The target is a UBC core domain-containing protein from Mesangiospermae.

Target sequence: MTLGSGGSSVVVPRNFRLLEELERGEKGIGDGTVSYGMDDGDDIYMRSWTGTIIGPHNTVHEGRIYQLKLFCDKDYPEKPPTVRFHSRVNMTCVSHETGVVEPKKFGILANWQREYTMEDILVQLKKEMASSHNRKLVQPPEGSYF

Starting minibinder: MSIEELKRYAIEILEELEELVDDDDGDFDDDLEDMLDEQLEYIQNHPIPDPELLERALRFLERILEYIKRRR

Here is the predicted structure of the unmutated complex.
Amino acid sequence: MTLGSGGSSVVVPRNFRLLEELERGEKGIGDGTVSYGMDDGDDIYMRSWTGTIIGPHNTVHEGRIYQLKLFCDKDYPEKPPTVRFHSRVNMTCVSHETGVVEPKKFGILANWQREYTMEDILVQLKKEMASSHNRKLVQPPEGSYF
Amino acid sequence: MSIEELKRYAIEILEELEELVDDDDGDFDDDLEDMLDEQLEYIQNHPIPDPELLERALRFLERILEYIKRRR
């Protein structure tokens, strides 16, 4: 259940928003091809998260499991999280040197809105893997990391 | 528990937390103080229609309380 489902105009505080996202991640998302969770259950600031994407069918990414780090700083959700692939991937929006998803090259981060969530980011990255400019890009060896 | 009982309890925990943060070493953590202030203002001034969210927020506040008490 998302914070926006009730149609309310009230701005929900960062902690309530992240607690909703934590619950959603714990309950499981859609078909299970994207997931995320908080790195440290004792993190009272709820800043550090790990996401997982299963590479979509009919792409060079198929069958690979990608681990990502999402960092929700104190200004989240007014500003997007920082997103970085830990698993190596060759995608046009991902820095070859660091694994960072470059906001200028990835629409949801470039045009961020407070209603967007970590789930939205992971779903859009999975869709981006299947785009015409990424679906056939030569990939680094499976199981390598940045 | 009713939403009103959950809100009352959450406010009590938040007020205890703010006293502990204020009493300890002053600027224990500006981010923590900001977080507590934001939660208190929200709970006091806005309806929270989802009791599950409020229960989760309560457990989170109790965790913070334990964290601070261990540091004293």

All the structures and binding effects described here were inferred by computation, and none was observed in an experiment.

The first mutant was F60M, in the binder's third helix, where the phenylalanine had rested against the target's L19, I44 and M46. Relative to the starting design, predicted affinity was neither raised nor lowered. Methionine kept I44 and M46 but let go of L19, so a flexible, greasy side chain seemed an adequate substitute for the ring. The starting design remained the running best.

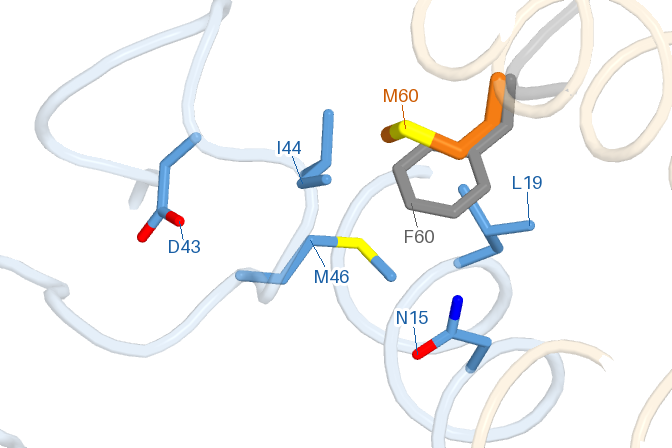
F60M near the target's L19, I44 and M46, with the old side chain in gray, the new one in orange and target residues in blue. Throughout, dashed lines are the polar contacts of just the one model drawn; a bond that most other predictions lack is treated as absent in the text.

Q39, in the binder's second helix, hydrogen-bonded to the target's N15 and leaned on F16. When Q39L went in, predicted affinity held. Leucine kept the F16 contact without the hydrogen bond, suggesting that the bond was dispensable here.

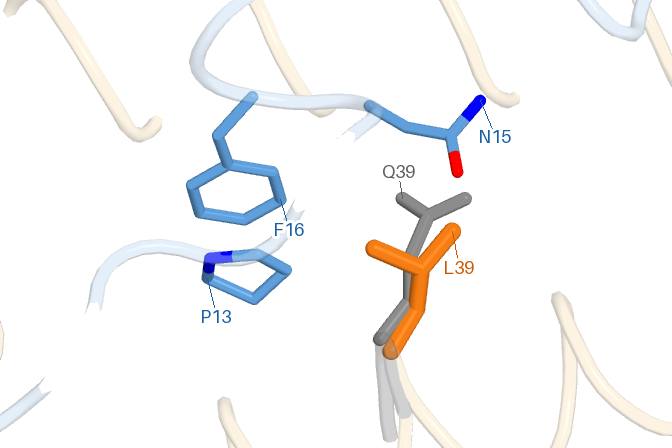
Q39L beside the target's P13, N15 and F16.

Q39Y/Y42V/I43N altered that glutamine along with two neighbors: Y42, which covered the target's V10, V12, P13 and F16, and I43, which also touched F16. The combination was expected to lower affinity. It could not be placed reliably on the target, leaving no new contacts to read. Disturbing the nonpolar cover over F16 was a plausible cause, though no single change could be blamed.

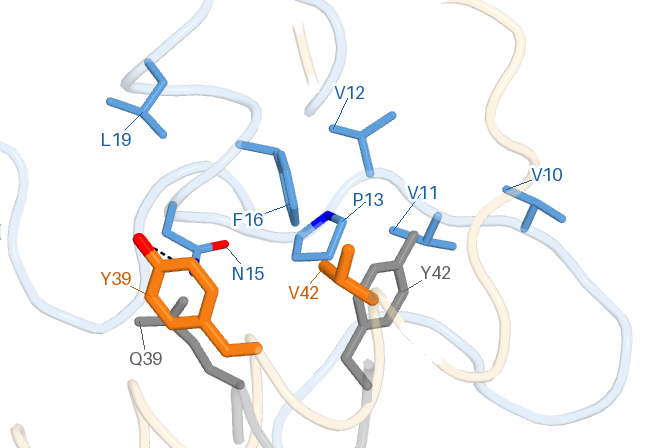
Y42V and Q39Y with the target's V10, V12, P13, N15 and F16.

E52D shortened an acid in the third helix that sat close to another negative charge, the target's E23. It was predicted to leave the binder holding on just as tightly. The aspartate had no lasting contact with the target, and any relief from repulsion brought no evident benefit.

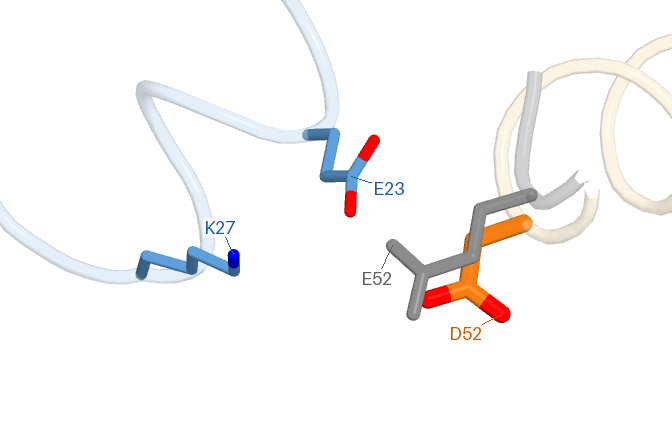
E52D near the target's E23 and K27.

Next came E38D, in the second helix, where the glutamate lay against the target's P13. Compared with the running best, computed affinity was about the same. The shorter aspartate only grazed P13, which suggested that this contact contributed little.

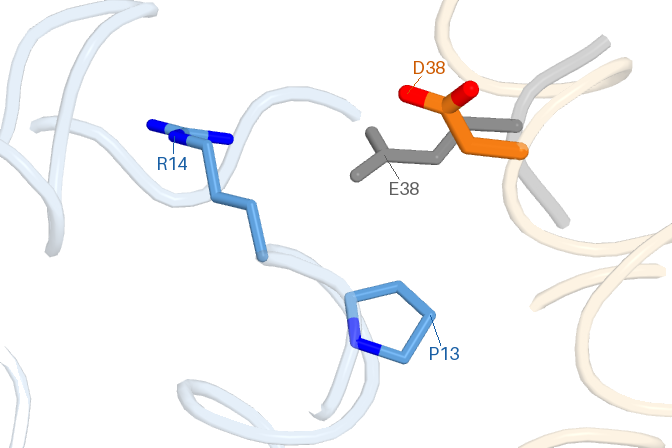
E38D beside the target's P13 and R14.

The binder's Y42 spread its ring across the target's V10, V12, P13 and F16. With Y42L alone, predicted affinity fell. No dependable bound structure emerged. Leucine is hydrophobic too, but it likely lacked the reach and broad, flat face needed to span this patch.

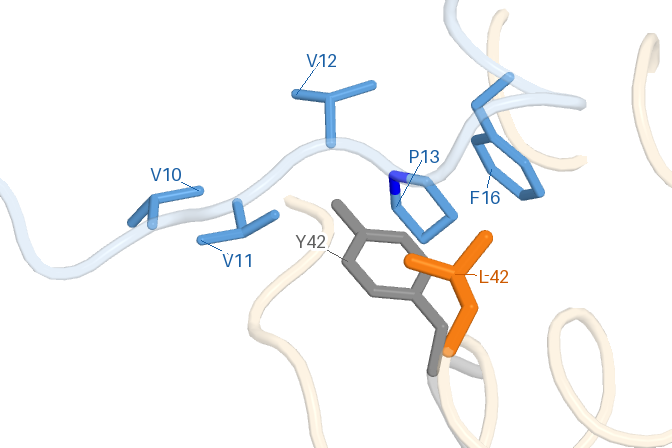
Y42L against the target's V10, V12, P13 and F16.

D29L/L32Y/Y67W surrounded the target's I44 and Y45. The binder's loop residue D29 had hydrogen-bonded to Y45, L32 had touched both residues, and Y67 had rested on I44. The trio was expected to leave affinity intact.

L29 merely brushed the pair, while W67 stayed on I44. Y32 touched both and added hydrogen bonds to the target's N15 and the backbone of I44. Elsewhere, the binder's Q39 lost its bond to N15 and L53 slipped off F16, so gains and losses may have canceled. None of these changes was kept.

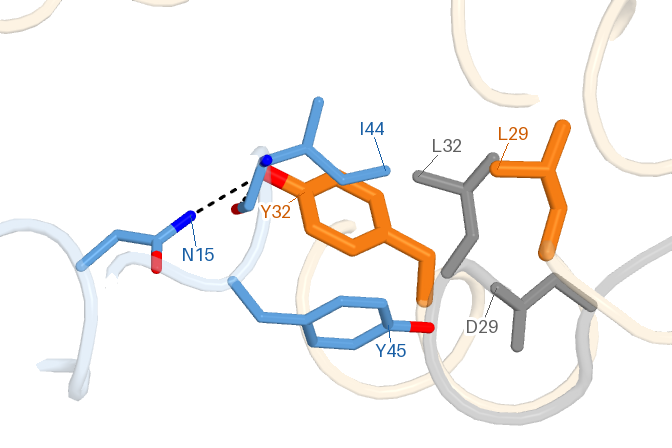
L32Y and D29L around the target's N15, I44 and Y45.

E38W/L53I/R63M changed three separate spots. E38 had touched the target's P13, L53 had lain against F16 and E20, and R63 had hydrogen-bonded to the backbone of G41. This mutant was predicted to bind less tightly. Its position on the target was uncertain, so the contacts could not say whether the bulky tryptophan, the branched isoleucine or the loss of a hydrogen-bond donor was responsible.

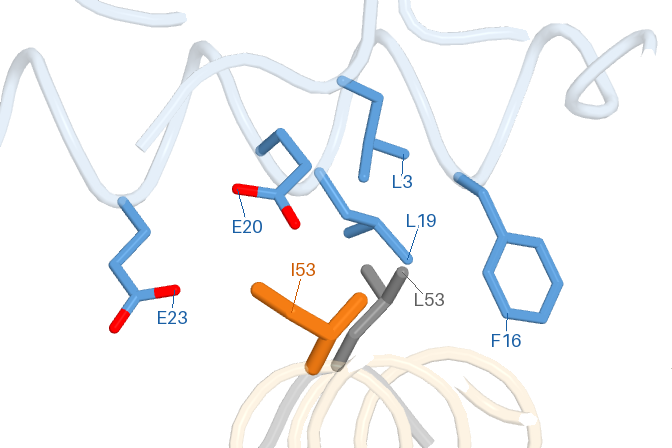
L53I among the target's F16, L19, E20 and E23.

Consider R56L, in the third helix. The arginine had lain along the target's L19 and E23 and formed a salt bridge with E26. Relative to the running best, predicted affinity was raised, and this mutant took its place.

Leucine kept the contacts with L19 and E23 despite giving up the bridge. Nearby, the binder's L53 reached L19 and E52 paired with the target's K27. A compact, helix-friendly side chain may have covered L19 more economically than a long charged one, since an exposed salt bridge often earns little in competition with water.

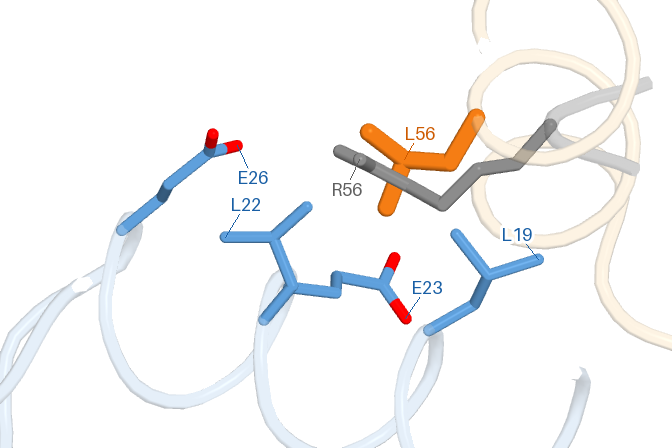
R56L with the target's L19, L22, E23 and E26.

On this new background, D29S replaced the loop aspartate that hydrogen-bonded to the target's Y45. With serine there, modelled affinity held steady. The new residue made no persistent contact, so the bond to Y45 did not appear essential. The aspartate stayed in the running best.

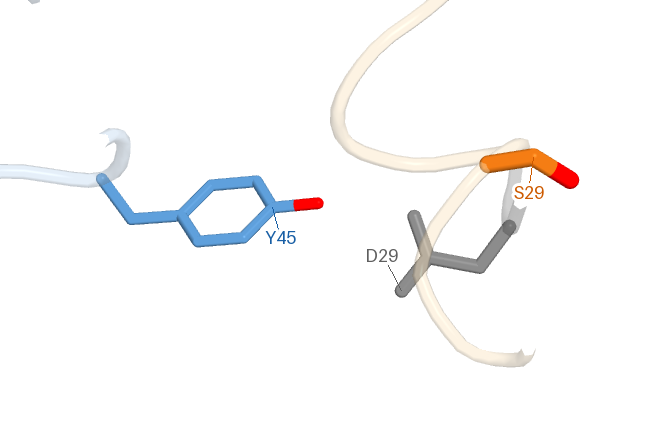
D29S near the target's Y45.

L56D replaced the newly installed leucine, which sat against the target's L19 and E23. The change was expected to lower affinity. Aspartate lost that packing and put a negative charge beside E23, while the binder's L53 also came away from L19. Together with the arginine and leucine results, this suggested a site that values nonpolar cover and dislikes an acid.

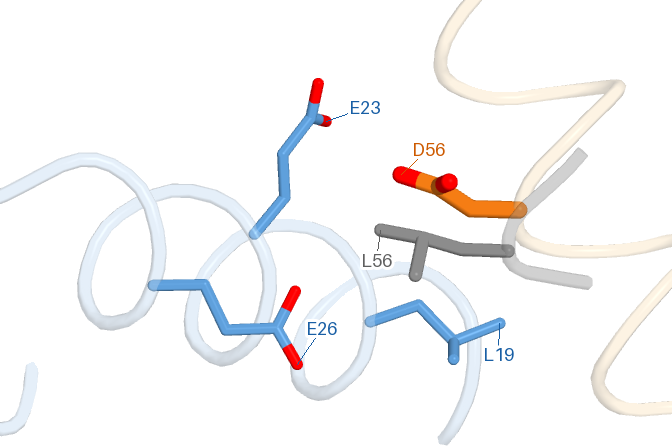
L56D near the target's L19, E23 and E26.

Y42V was then tried alone, removing a ring that in the running best touched the target's V10, P13 and F16. As modelled, it left the binder gripping less tightly. As with leucine, there was no trustworthy model of the complex. Valine is smaller still and less comfortable in a helix, strengthening the inference that this position needs a large side chain.

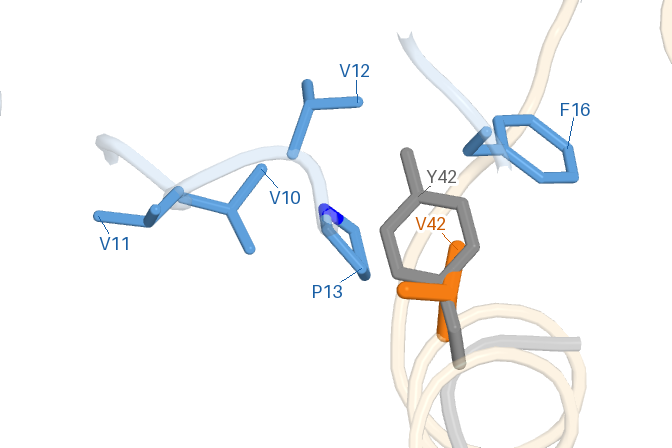
Y42V against the target's V10, V12, P13 and F16.

The next mutant was L32R, at a second-helix leucine that rested on the target's Y45. Against the running best, computed affinity was sharply lowered. The binder no longer settled into a convincing bound position. Tyrosine had been tolerated here alongside other changes, so the trouble was probably less about size than about bringing a charge against a largely nonpolar surface.

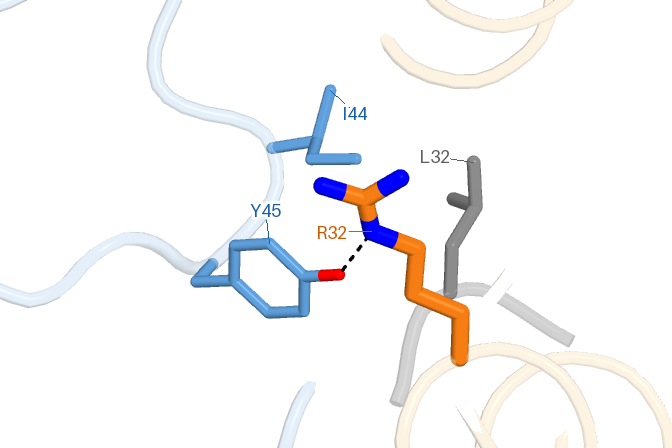
L32R beside the target's I44 and Y45.

E38L/H46L/Y67M reached across the interface. The binder's E38 had only skimmed the target's P13 and R14, its loop residue H46 had touched V10, and Y67 had lain on I44. With all three changes in, predicted affinity fell steeply. The bound arrangement was too uncertain to explain why or to single out one change, but simply making these positions greasier had not helped.

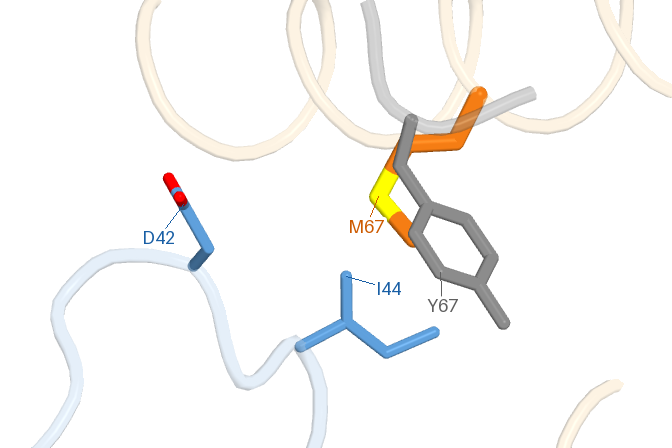
Y67M near the target's D42 and I44.

D31E lengthened an acid in the second helix that formed salt bridges with the target's R47 and K74. It was expected to raise affinity, and it joined R56L in the running best. In this model the glutamate lay against Y45 and K74, without the clear salt bridges of the aspartate. Its extra methylene may have improved packing while keeping a negative charge near a basic patch, and glutamate also suits a helix better.

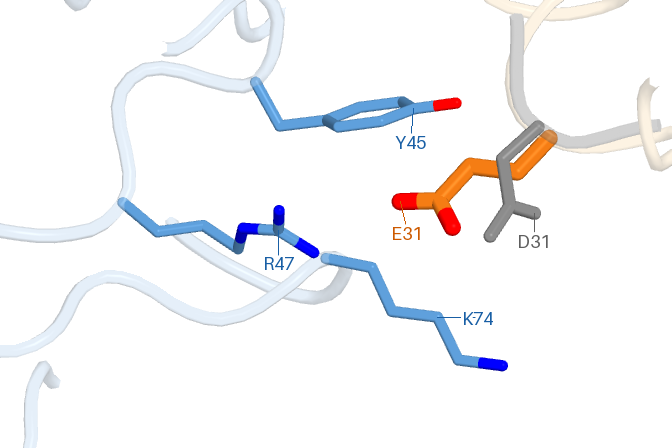
D31E with the target's Y45, R47 and K74.

R63N shortened a third-helix residue that touched the target's G41 and hydrogen-bonded to its backbone. This was predicted to leave the binder holding on more tightly, and the change was carried forward. Asparagine kept the backbone bond without the other contact with G41. Making that bond with a short side chain may have cost less freedom of motion than pinning down an arginine.

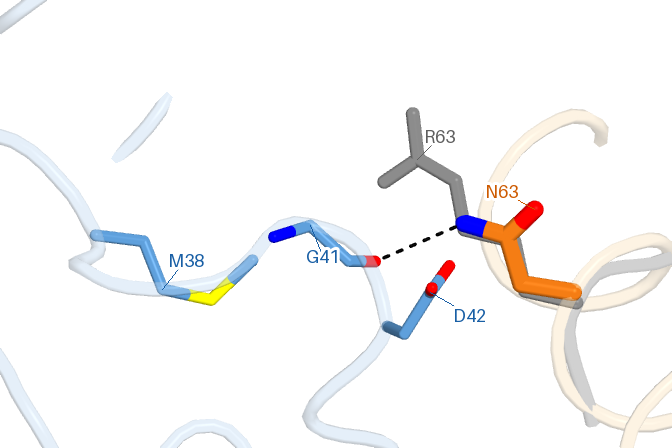
R63N near the target's M38, G41 and D42.

Then came I43L/P47D/F60H. The binder's I43 had touched the target's F16, its loop residue P47 had no regular partner, and F60 had covered L19, I44 and M46. Relative to the running best, predicted affinity was raised, and all three changes were kept.

L43 stayed on F16, and D47 remained clear of the target. H60 lay against L19 and M46 and hydrogen-bonded to the backbone of I44. A ring that both packs and satisfies a backbone polar group was an attractive explanation, but none of the three changes was tested alone, so the credit belonged to the set.

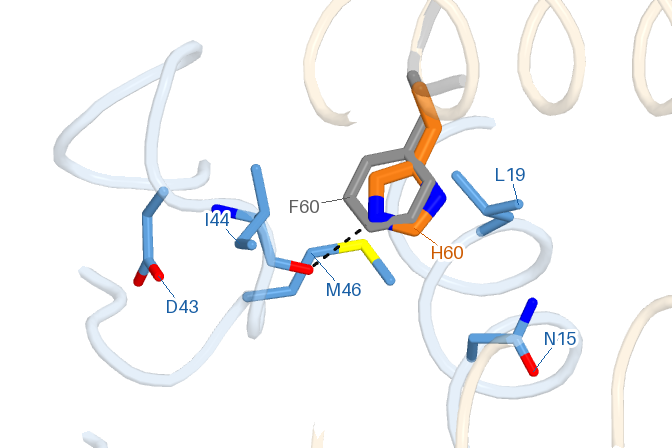
F60H among the target's L19, I44 and M46.

D29M returned to the loop aspartate and its hydrogen bond to the target's Y45. When methionine went in, predicted affinity fell, and the change was dropped. M29 found no steady partner on the target. Serine had lost the same bond without a penalty, as had leucine within a triple mutant, though both were on earlier backgrounds. The contacts therefore did not explain this decline.

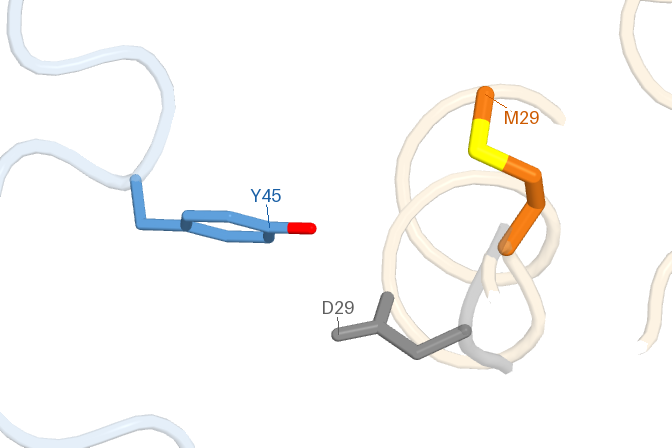
D29M near the target's Y45.

The best design overall carried D31E/I43L/P47D/R56L/F60H/R63N and was predicted to bind far better than the starting minibinder.

Final sequence: MSIEELKRYAIEILEELEELVDDDDGDFDDELEDMLDEQLEYLQNHDIPDPELLELALRHLENILEYIKRRR

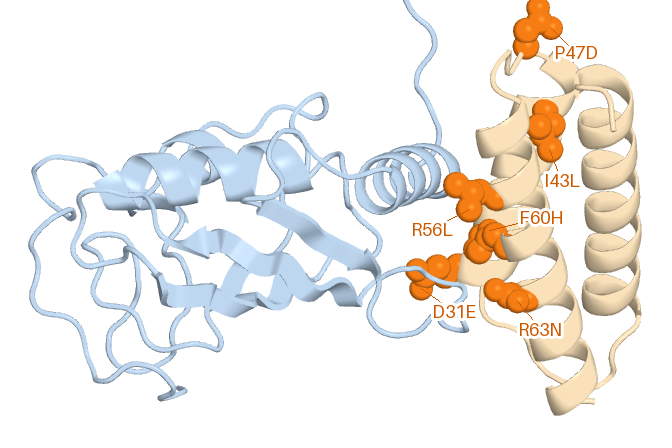
The whole final complex, with the target in pale blue, the binder in pale orange and the side chains that differ from the start as orange spheres.

For this target, the predictions favor broad nonpolar cover over F16 and the neighboring V12 and P13. The binder's Y42 was the clearest requirement, supported around F16 by Q39, L43, I48 and A57. Near the target's L19 and E23, they favor leucine at binder position 56 over either arginine or aspartate. Position 60 accepted several side chains able to lie against the target's M46, with histidine also bonding to the backbone of I44, while the binder's I64 and Y67 covered that isoleucine's side chain.

Among the polar contacts, the predictions favor a short hydrogen-bond donor at binder position 63, facing the backbone of the target's G41. They also favor glutamate at 31, which in the final model lay against the target's Y45 and K74 and formed a salt bridge with R47. The binder's hydrogen bonds from positions 29 and 39 looked more negotiable.

The changes to avoid, by these same predictions, are a smaller aliphatic residue at binder position 42, an acid at 56, arginine at 32 and methionine at 29.